# Editing a helical minibinder against a Lentibacillus beta-lactamase

The target is a Lentibacillus protein containing a class A beta-lactamase catalytic domain: MSIKQLEADVRSIISGFHSPVGITIKNETETLNINANSRMPAASVIKIPIIMEAFRQAENGGLDLSETLSVPADTIVGGSGVLQALSEDVSMTVLDVLTLMIIVSDNTASNLALKWVGIDHVNRLCRELQCHHTEIQRYFMDMKAAEEGLENTTTAGDMVNFLEEIASPWLLSRNSAKRILHIMTRQQLSSKLPAYHTNDDIIMANKTGELADAEHDVGIFQFQERTVFAAVLMDRVSDHVAARQAIARIGKMIMDRNY

The starting design is an 81-residue minibinder: SEVAELRAKLEAVEDKYQDLYRAERKKIVDAAEAAADDDDDDDNDELVERYIQLGAAVREEFSKIKVVVNAKYRILDILEQ

Computed backbone of the complex, before any changes:
Amino acid sequence: MSIKQLEADVRSIISGFHSPVGITIKNETETLNINANSRMPAASVIKIPIIMEAFRQAENGGLDLSETLSVPADTIVGGSGVLQALSEDVSMTVLDVLTLMIIVSDNTASNLALKWVGIDHVNRLCRELQCHHTEIQRYFMDMKAAEEGLENTTTAGDMVNFLEEIASPWLLSRNSAKRILHIMTRQQLSSKLPAYHTNDDIIMANKTGELADAEHDVGIFQFQERTVFAAVLMDRVSDHVAARQAIARIGKMIMDRNY
Amino acid sequence: SEVAELRAKLEAVEDKYQDLYRAERKKIVDAAEAAADDDDDDDNDELVERYIQLGAAVREEFSKIKVVVNAKYRILDILEQ
């Protein structure tokens, strides 16, 4: 089935939303774009290029994934994640921090990762991958920076470009890309694109994003012989339940149809 | 198998293109870091743009190579039936 035949159904799903919606759905031959270059607050989907840069620095000897650390108490922030709820003595590897950043969207882990790799290096990786609408300007939970107008931004089109690199790398090594994909398949936040996932023959790898007024999910759907990439970004959301249900219905359509 | 040997050859060609990109990027980054004493952001942006353009060209060649190899896989699969 053609991805372009999907467009009418996707537009019907999102038709009740007056807020900005950006969508890119892509397979090997076709791309569906709806506002694919509309910049939005990235929320946690920007953690994808962060883990990509971390693995690139690990390839070059600049980051030791096996190194153990205790999480410094002064780095703990709120919001998504689990580290804020654990004891102060928790020891983990650099790889464990990167894993928590992705599978539970841990903001403390994300700020640690971002401090290790550097905002400028992540932004350069984004440009190298032709993700020109993606930029990191602040740490997670930095409300002072947000109040000053600094925001992390991306687009649906750029998010699919990052996902394509993970599935078919040219910049990262094949080993690094496989490890990132494996981490993403262990995602614990599965209530949007993967919400209707029951077919074990489909491998789902996703990364969510949430803000007070945003709902995002981006993912890789691996079928037996084919791969579909999807990014759904919803900005200025007032009804989060309806927004999550719309994303879940789009995920269901992708899984139910042979693209 | 013949499919496994073709896959290994594909990966070797992909590795060569990736190594080319990494080598050129390293030269450009090292040159930019050596010039950082002047702290001229315009020169660094120009150097970064050069390897971004190189990366786009390498990505395009990867895409061309993968199309050709996937066609060969399909042909070999048909012949082995």

The site combines target helix residues R124, R127, E128 and R174 with loops bearing E28, Q130, H132 and the stretch from S168 to S173. Two binder helices face it. All structures and binding outcomes here are computed predictions, not measurements. Each round edits the reference, the best design so far.

## Round 1: E to K at position 14, F to L at position 62

In helix 1, the binder's E14 forms a salt bridge with target R174, while in helix 2 its F62 rests against target W170. The variant comes out behind in the prediction, with no reliable placement on the target. Charge repulsion and a lost aromatic ring are both plausible causes.

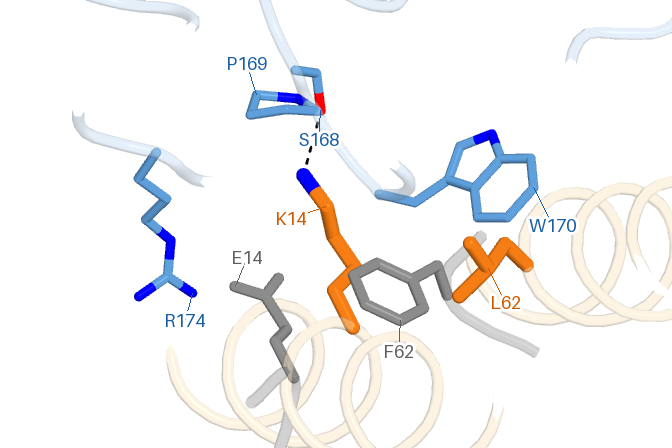
E to K at 14 and F to L at 62 near target W170 and R174, with old side chains gray, new ones orange and target residues blue. These views use one predicted model apiece and draw its polar contacts as dashes; only those that persist from model to model count as bonds in the text.

## Round 2: R to H at position 59, V to I at position 69

Both sit in helix 2. The binder's R59 pairs with target E164 and touches W170, but lies near the target's positive K26. Binder V69 has no lasting target contact.

The pair ranks far better and becomes the reference. H59 lies against target Q130, and I69 still makes no regular contact. The binder shifts, bringing its Q18 to the backbone of target P169 and its R25 away from target R56. Relief of charge repulsion could help, but this round cannot separate the edits.

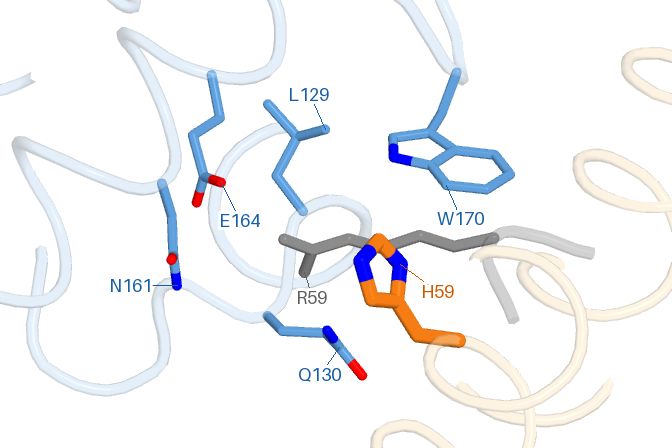
R to H at 59, with target Q130, E164 and W170.

## Round 3: Q to E at position 18

From helix 1, the binder's Q18 hydrogen-bonds to the backbone of target P169, W170 and L172. Glutamate ranks worse and is dropped. It touches target W170 and pairs with R174, but the backbone bonds disappear. Unlike glutamine's amide, a carboxylate cannot donate hydrogen bonds to backbone carbonyls, which probably explains the loss.

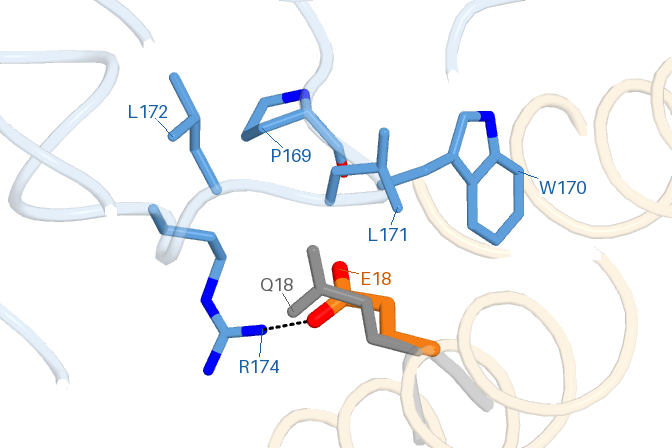
Q to E at 18, with target P169, W170, L172 and R174.

## Round 4: H to R at position 59

The binder's H59 leans on target Q130. Restoring arginine comes out about level, so histidine stays. R59 bonds to target L129, N161 and E164 without predicted benefit. Since this variant retains I69, that edit may account for round 2's gain, though its contacts do not show how.

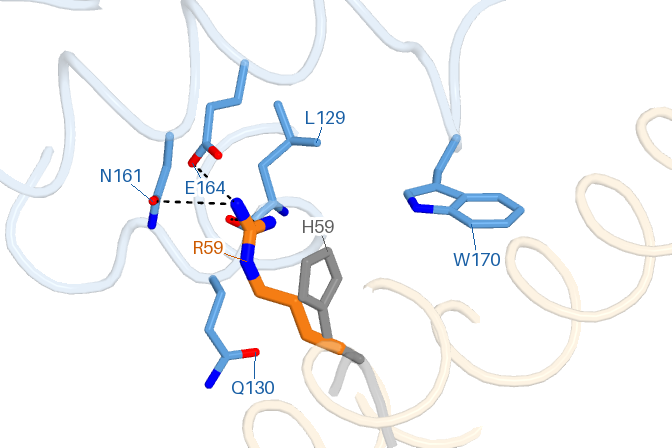
H to R at 59, with target L129, Q130, N161 and E164.

## Round 5: R to N at position 74

Late in helix 2, the binder's R74 makes a salt bridge with target E28. Asparagine falls far behind in the prediction, and no dependable pose emerges. The shorter, neutral side chain may give up useful charge, and it also suits helices less well.

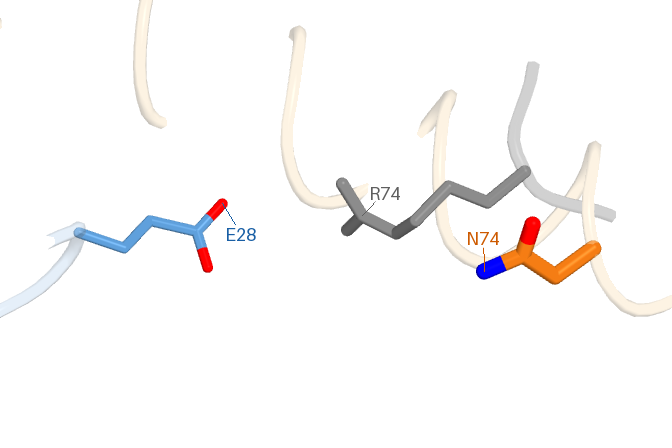
R to N at 74 near target E28, with the variant laid onto the earlier design's pose.

## Round 6: Y to A at position 73

The binder's neighbouring Y73 lies against target R174. Alanine ranks far worse, again without a settled pose. Cutting the side chain to a methyl group may remove bulk that supports the interface or the binder's own fold.

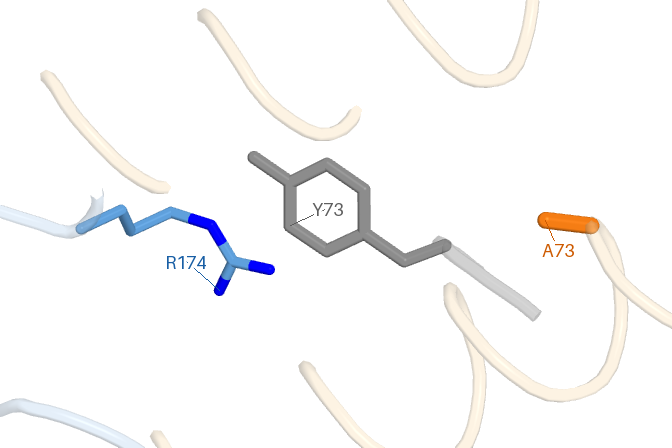
Y to A at 73 near target R174, with the variant laid onto the earlier design's pose.

## Round 7: K to Q at position 26

The binder's K26, in helix 1, only grazes target R124. The ranking is essentially unchanged, and the edit is not kept. Q26 is just as peripheral. The bridge from binder R74 to target E28 vanishes at no evident cost, so that bridge alone probably cannot explain round 5.

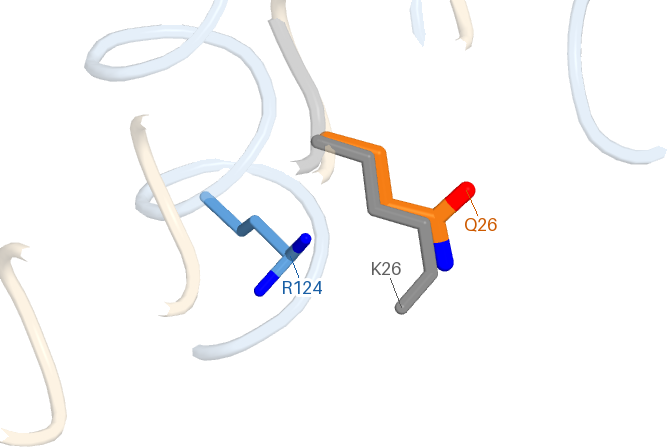
K to Q at 26, with target R124.

## Round 8: Y to N at position 17, Q to M at position 18

The binder's Y17 brushes target W170, and Q18 bonds to the surrounding loop backbone. This combination comes out behind in the prediction. N17 has no persistent contact, while M18 touches target W170 without the hydrogen bonds. That fits round 3, although the edit at 17 may contribute.

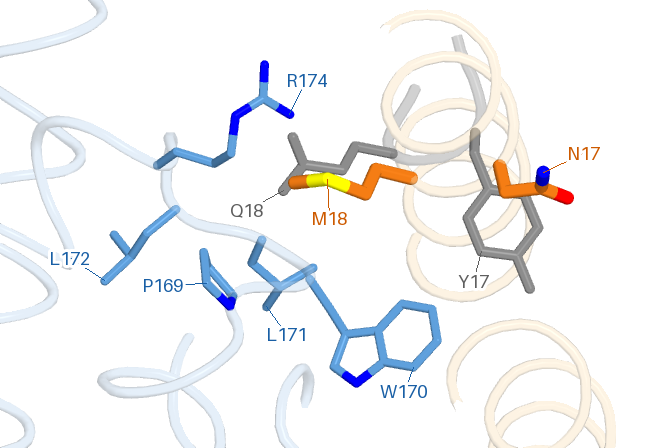
Y to N at 17 and Q to M at 18, with target P169, W170 and L172.

## Round 9: Y to F at position 17, R to K at position 25

Binder Y17 skims target W170. Further along helix 1, R25 bonds to the backbone of target R127 and E128 and touches Q130.

The variant ranks far worse. The binder moves, F17 loses touch with the target, and K25 pairs with target E128 but approaches R56. This arrangement resembles the starting design's and may restore its repulsion, though neither edit is tested alone.

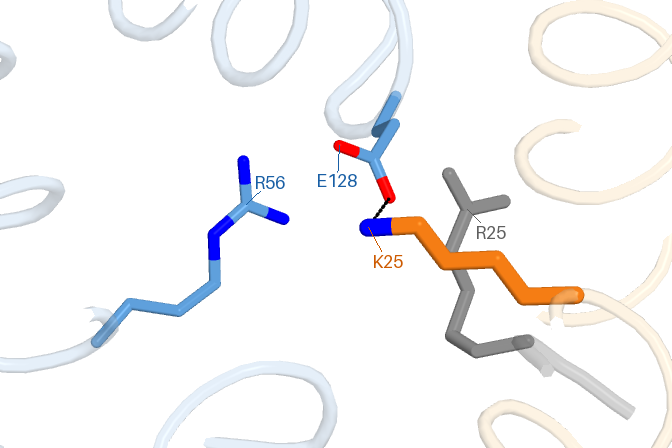
R to K at 25 with target R56 and E128, the old binder laid onto the new pose.

## Round 10: R to Q at position 22, F to W at position 62

In helix 1, binder R22 touches target L171 and bonds to its backbone, while F62 meets target W170. The prediction puts the pair far behind. Q22 keeps the backbone bond, and W62 adds contacts to target S168 and P169. However, the pose shifts, costing binder Q18 and R25 backbone bonds. Either the larger ring or the loss of arginine could be responsible.

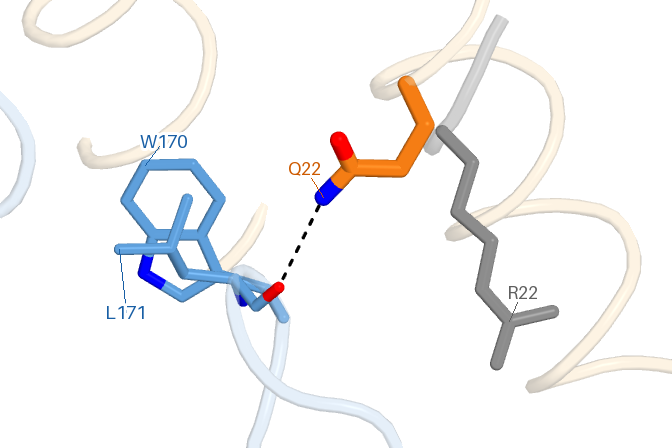
R to Q at 22 with target W170 and L171, the old binder laid onto the new pose.

## Round 11: E to D at position 33

The binder's E33, late in helix 1, forms salt bridges with target R124 and R127. Aspartate comes out ahead in the prediction and is carried forward. Both bridges remain, so the contacts do not explain the gain. A shorter side chain might hold the same charge with less flexibility to lose.

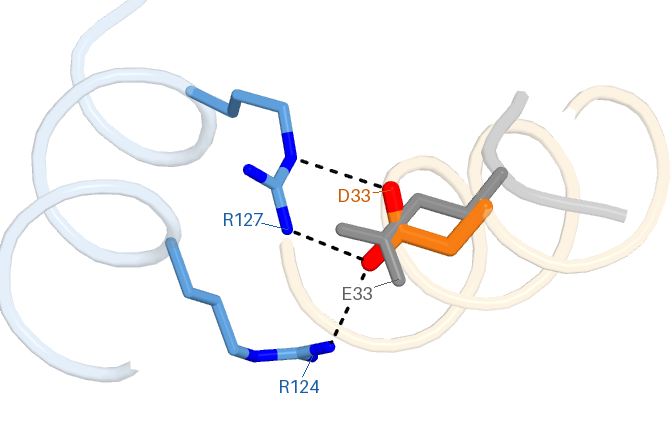
E to D at 33, with target R124 and R127.

## Round 12: R to I at position 25

Binder R25 hydrogen-bonds to target Q130 and the backbone of R127 and E128. With isoleucine the design ranks better, giving a new reference. I25 nestles against target E128, while binder A56 and H59 gain contacts with Q130. A compact nonpolar side chain may let helix 2 settle closer, outweighing the lost bonds.

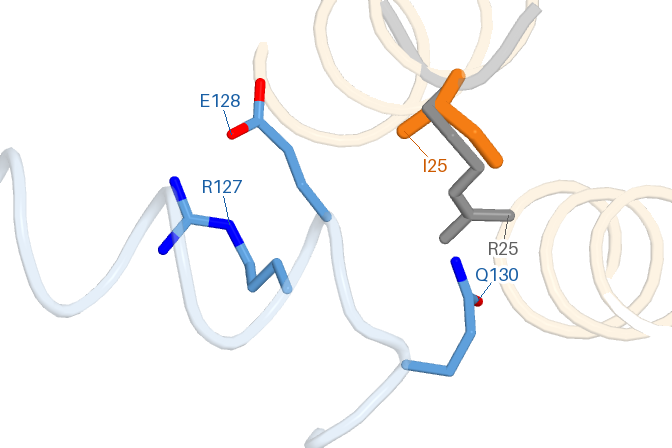
R to I at 25, with target R127, E128 and Q130.

## Round 13: R to W at position 22, I to R at position 25

The binder's R22 now bonds to the backbone of target W170 and L171, and I25 touches target E128. Together the edits rank far worse. W22 contacts target E128 and L171 but makes neither backbone bond, and R25 resumes its former bonds. Undoing round 12 probably accounts for some of the drop, and the bulky tryptophan may add to it.

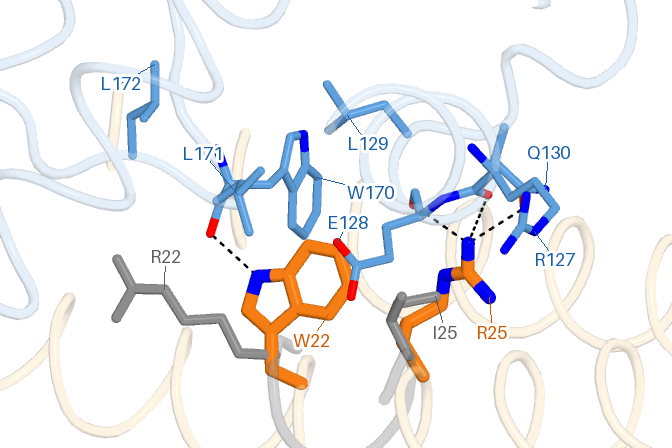
R to W at 22 and I to R at 25, with target R127, E128, Q130, W170 and L171.

## Round 14: Y to R at position 73

In this reference, binder Y73 only just reaches target R174. Arginine ties in the prediction, so tyrosine remains. R73 makes equally slight contact. Taken with round 6, this suggests that a long side chain matters here more than an aromatic ring.

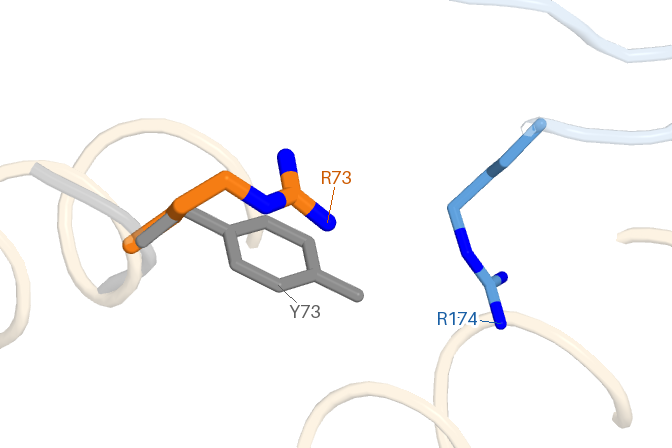
Y to R at 73, with target R174.

## Round 15: Q to P at position 18, Y to F at position 21

Binder Q18 bonds to the target's loop backbone, and one turn along, Y21 lies on target W170 and L171. The variant ranks far worse and finds no convincing pose. Proline removes the amide side chain and probably distorts helix 1. The effect of losing the tyrosine hydroxyl cannot be separated from this.

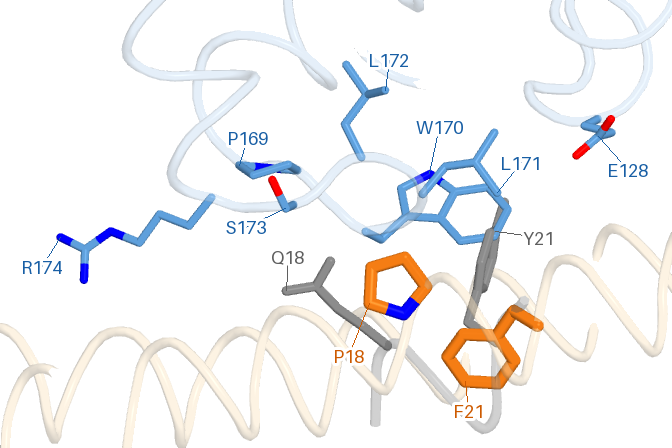
Q to P at 18 and Y to F at 21, with target P169, W170, L171 and L172.

## The final design

The round 12 design is the best overall: SEVAELRAKLEAVEDKYQDLYRAEIKKIVDAADAAADDDDDDDNDELVERYIQLGAAVHEEFSKIKVVINAKYRILDILEQ

It carries R to I at 25, E to D at 33, R to H at 59 and V to I at 69. It ranks far better than the start, with a confidently predicted interface.

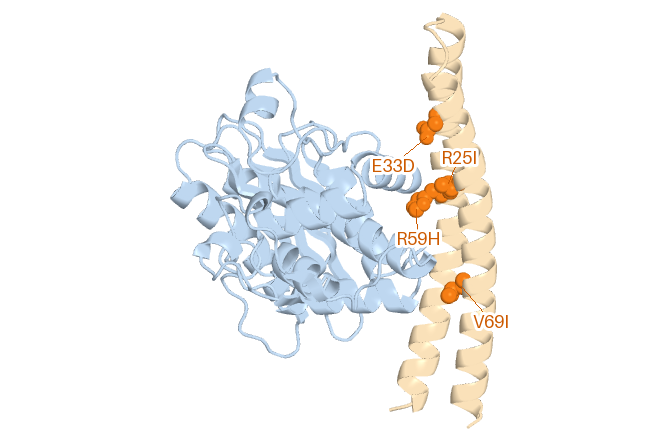
The final complex, with the target pale blue, the binder pale orange and side chains that differ from the start as orange spheres.

## What this target wants

The predictions favor a binder that holds the target's P169 to L172 loop with hydrogen bonds from Q18 and R22, and covers target W170 with the rings of Y21 and F62. Glutamine at 18 has direct support, whereas the other three were only edited in pairs.

Acidic side chains flank this centre in the model: binder E14 and D15 face target R174, while D30 and D33 face the target's R124 and R127 patch. Aspartate is preferred at 33, and compact, nonpolar isoleucine at 25. The binder does best with R74, a long side chain at 73 and probably I69, while positions 26 and 59 tolerate the alternatives tried.

The predictions argue against removing the amide at 18, placing a positive charge at 25, or shortening 73 or 74. They also give no automatic reward for extra salt bridges or larger rings, especially when the bonds to the target's loop backbone are lost.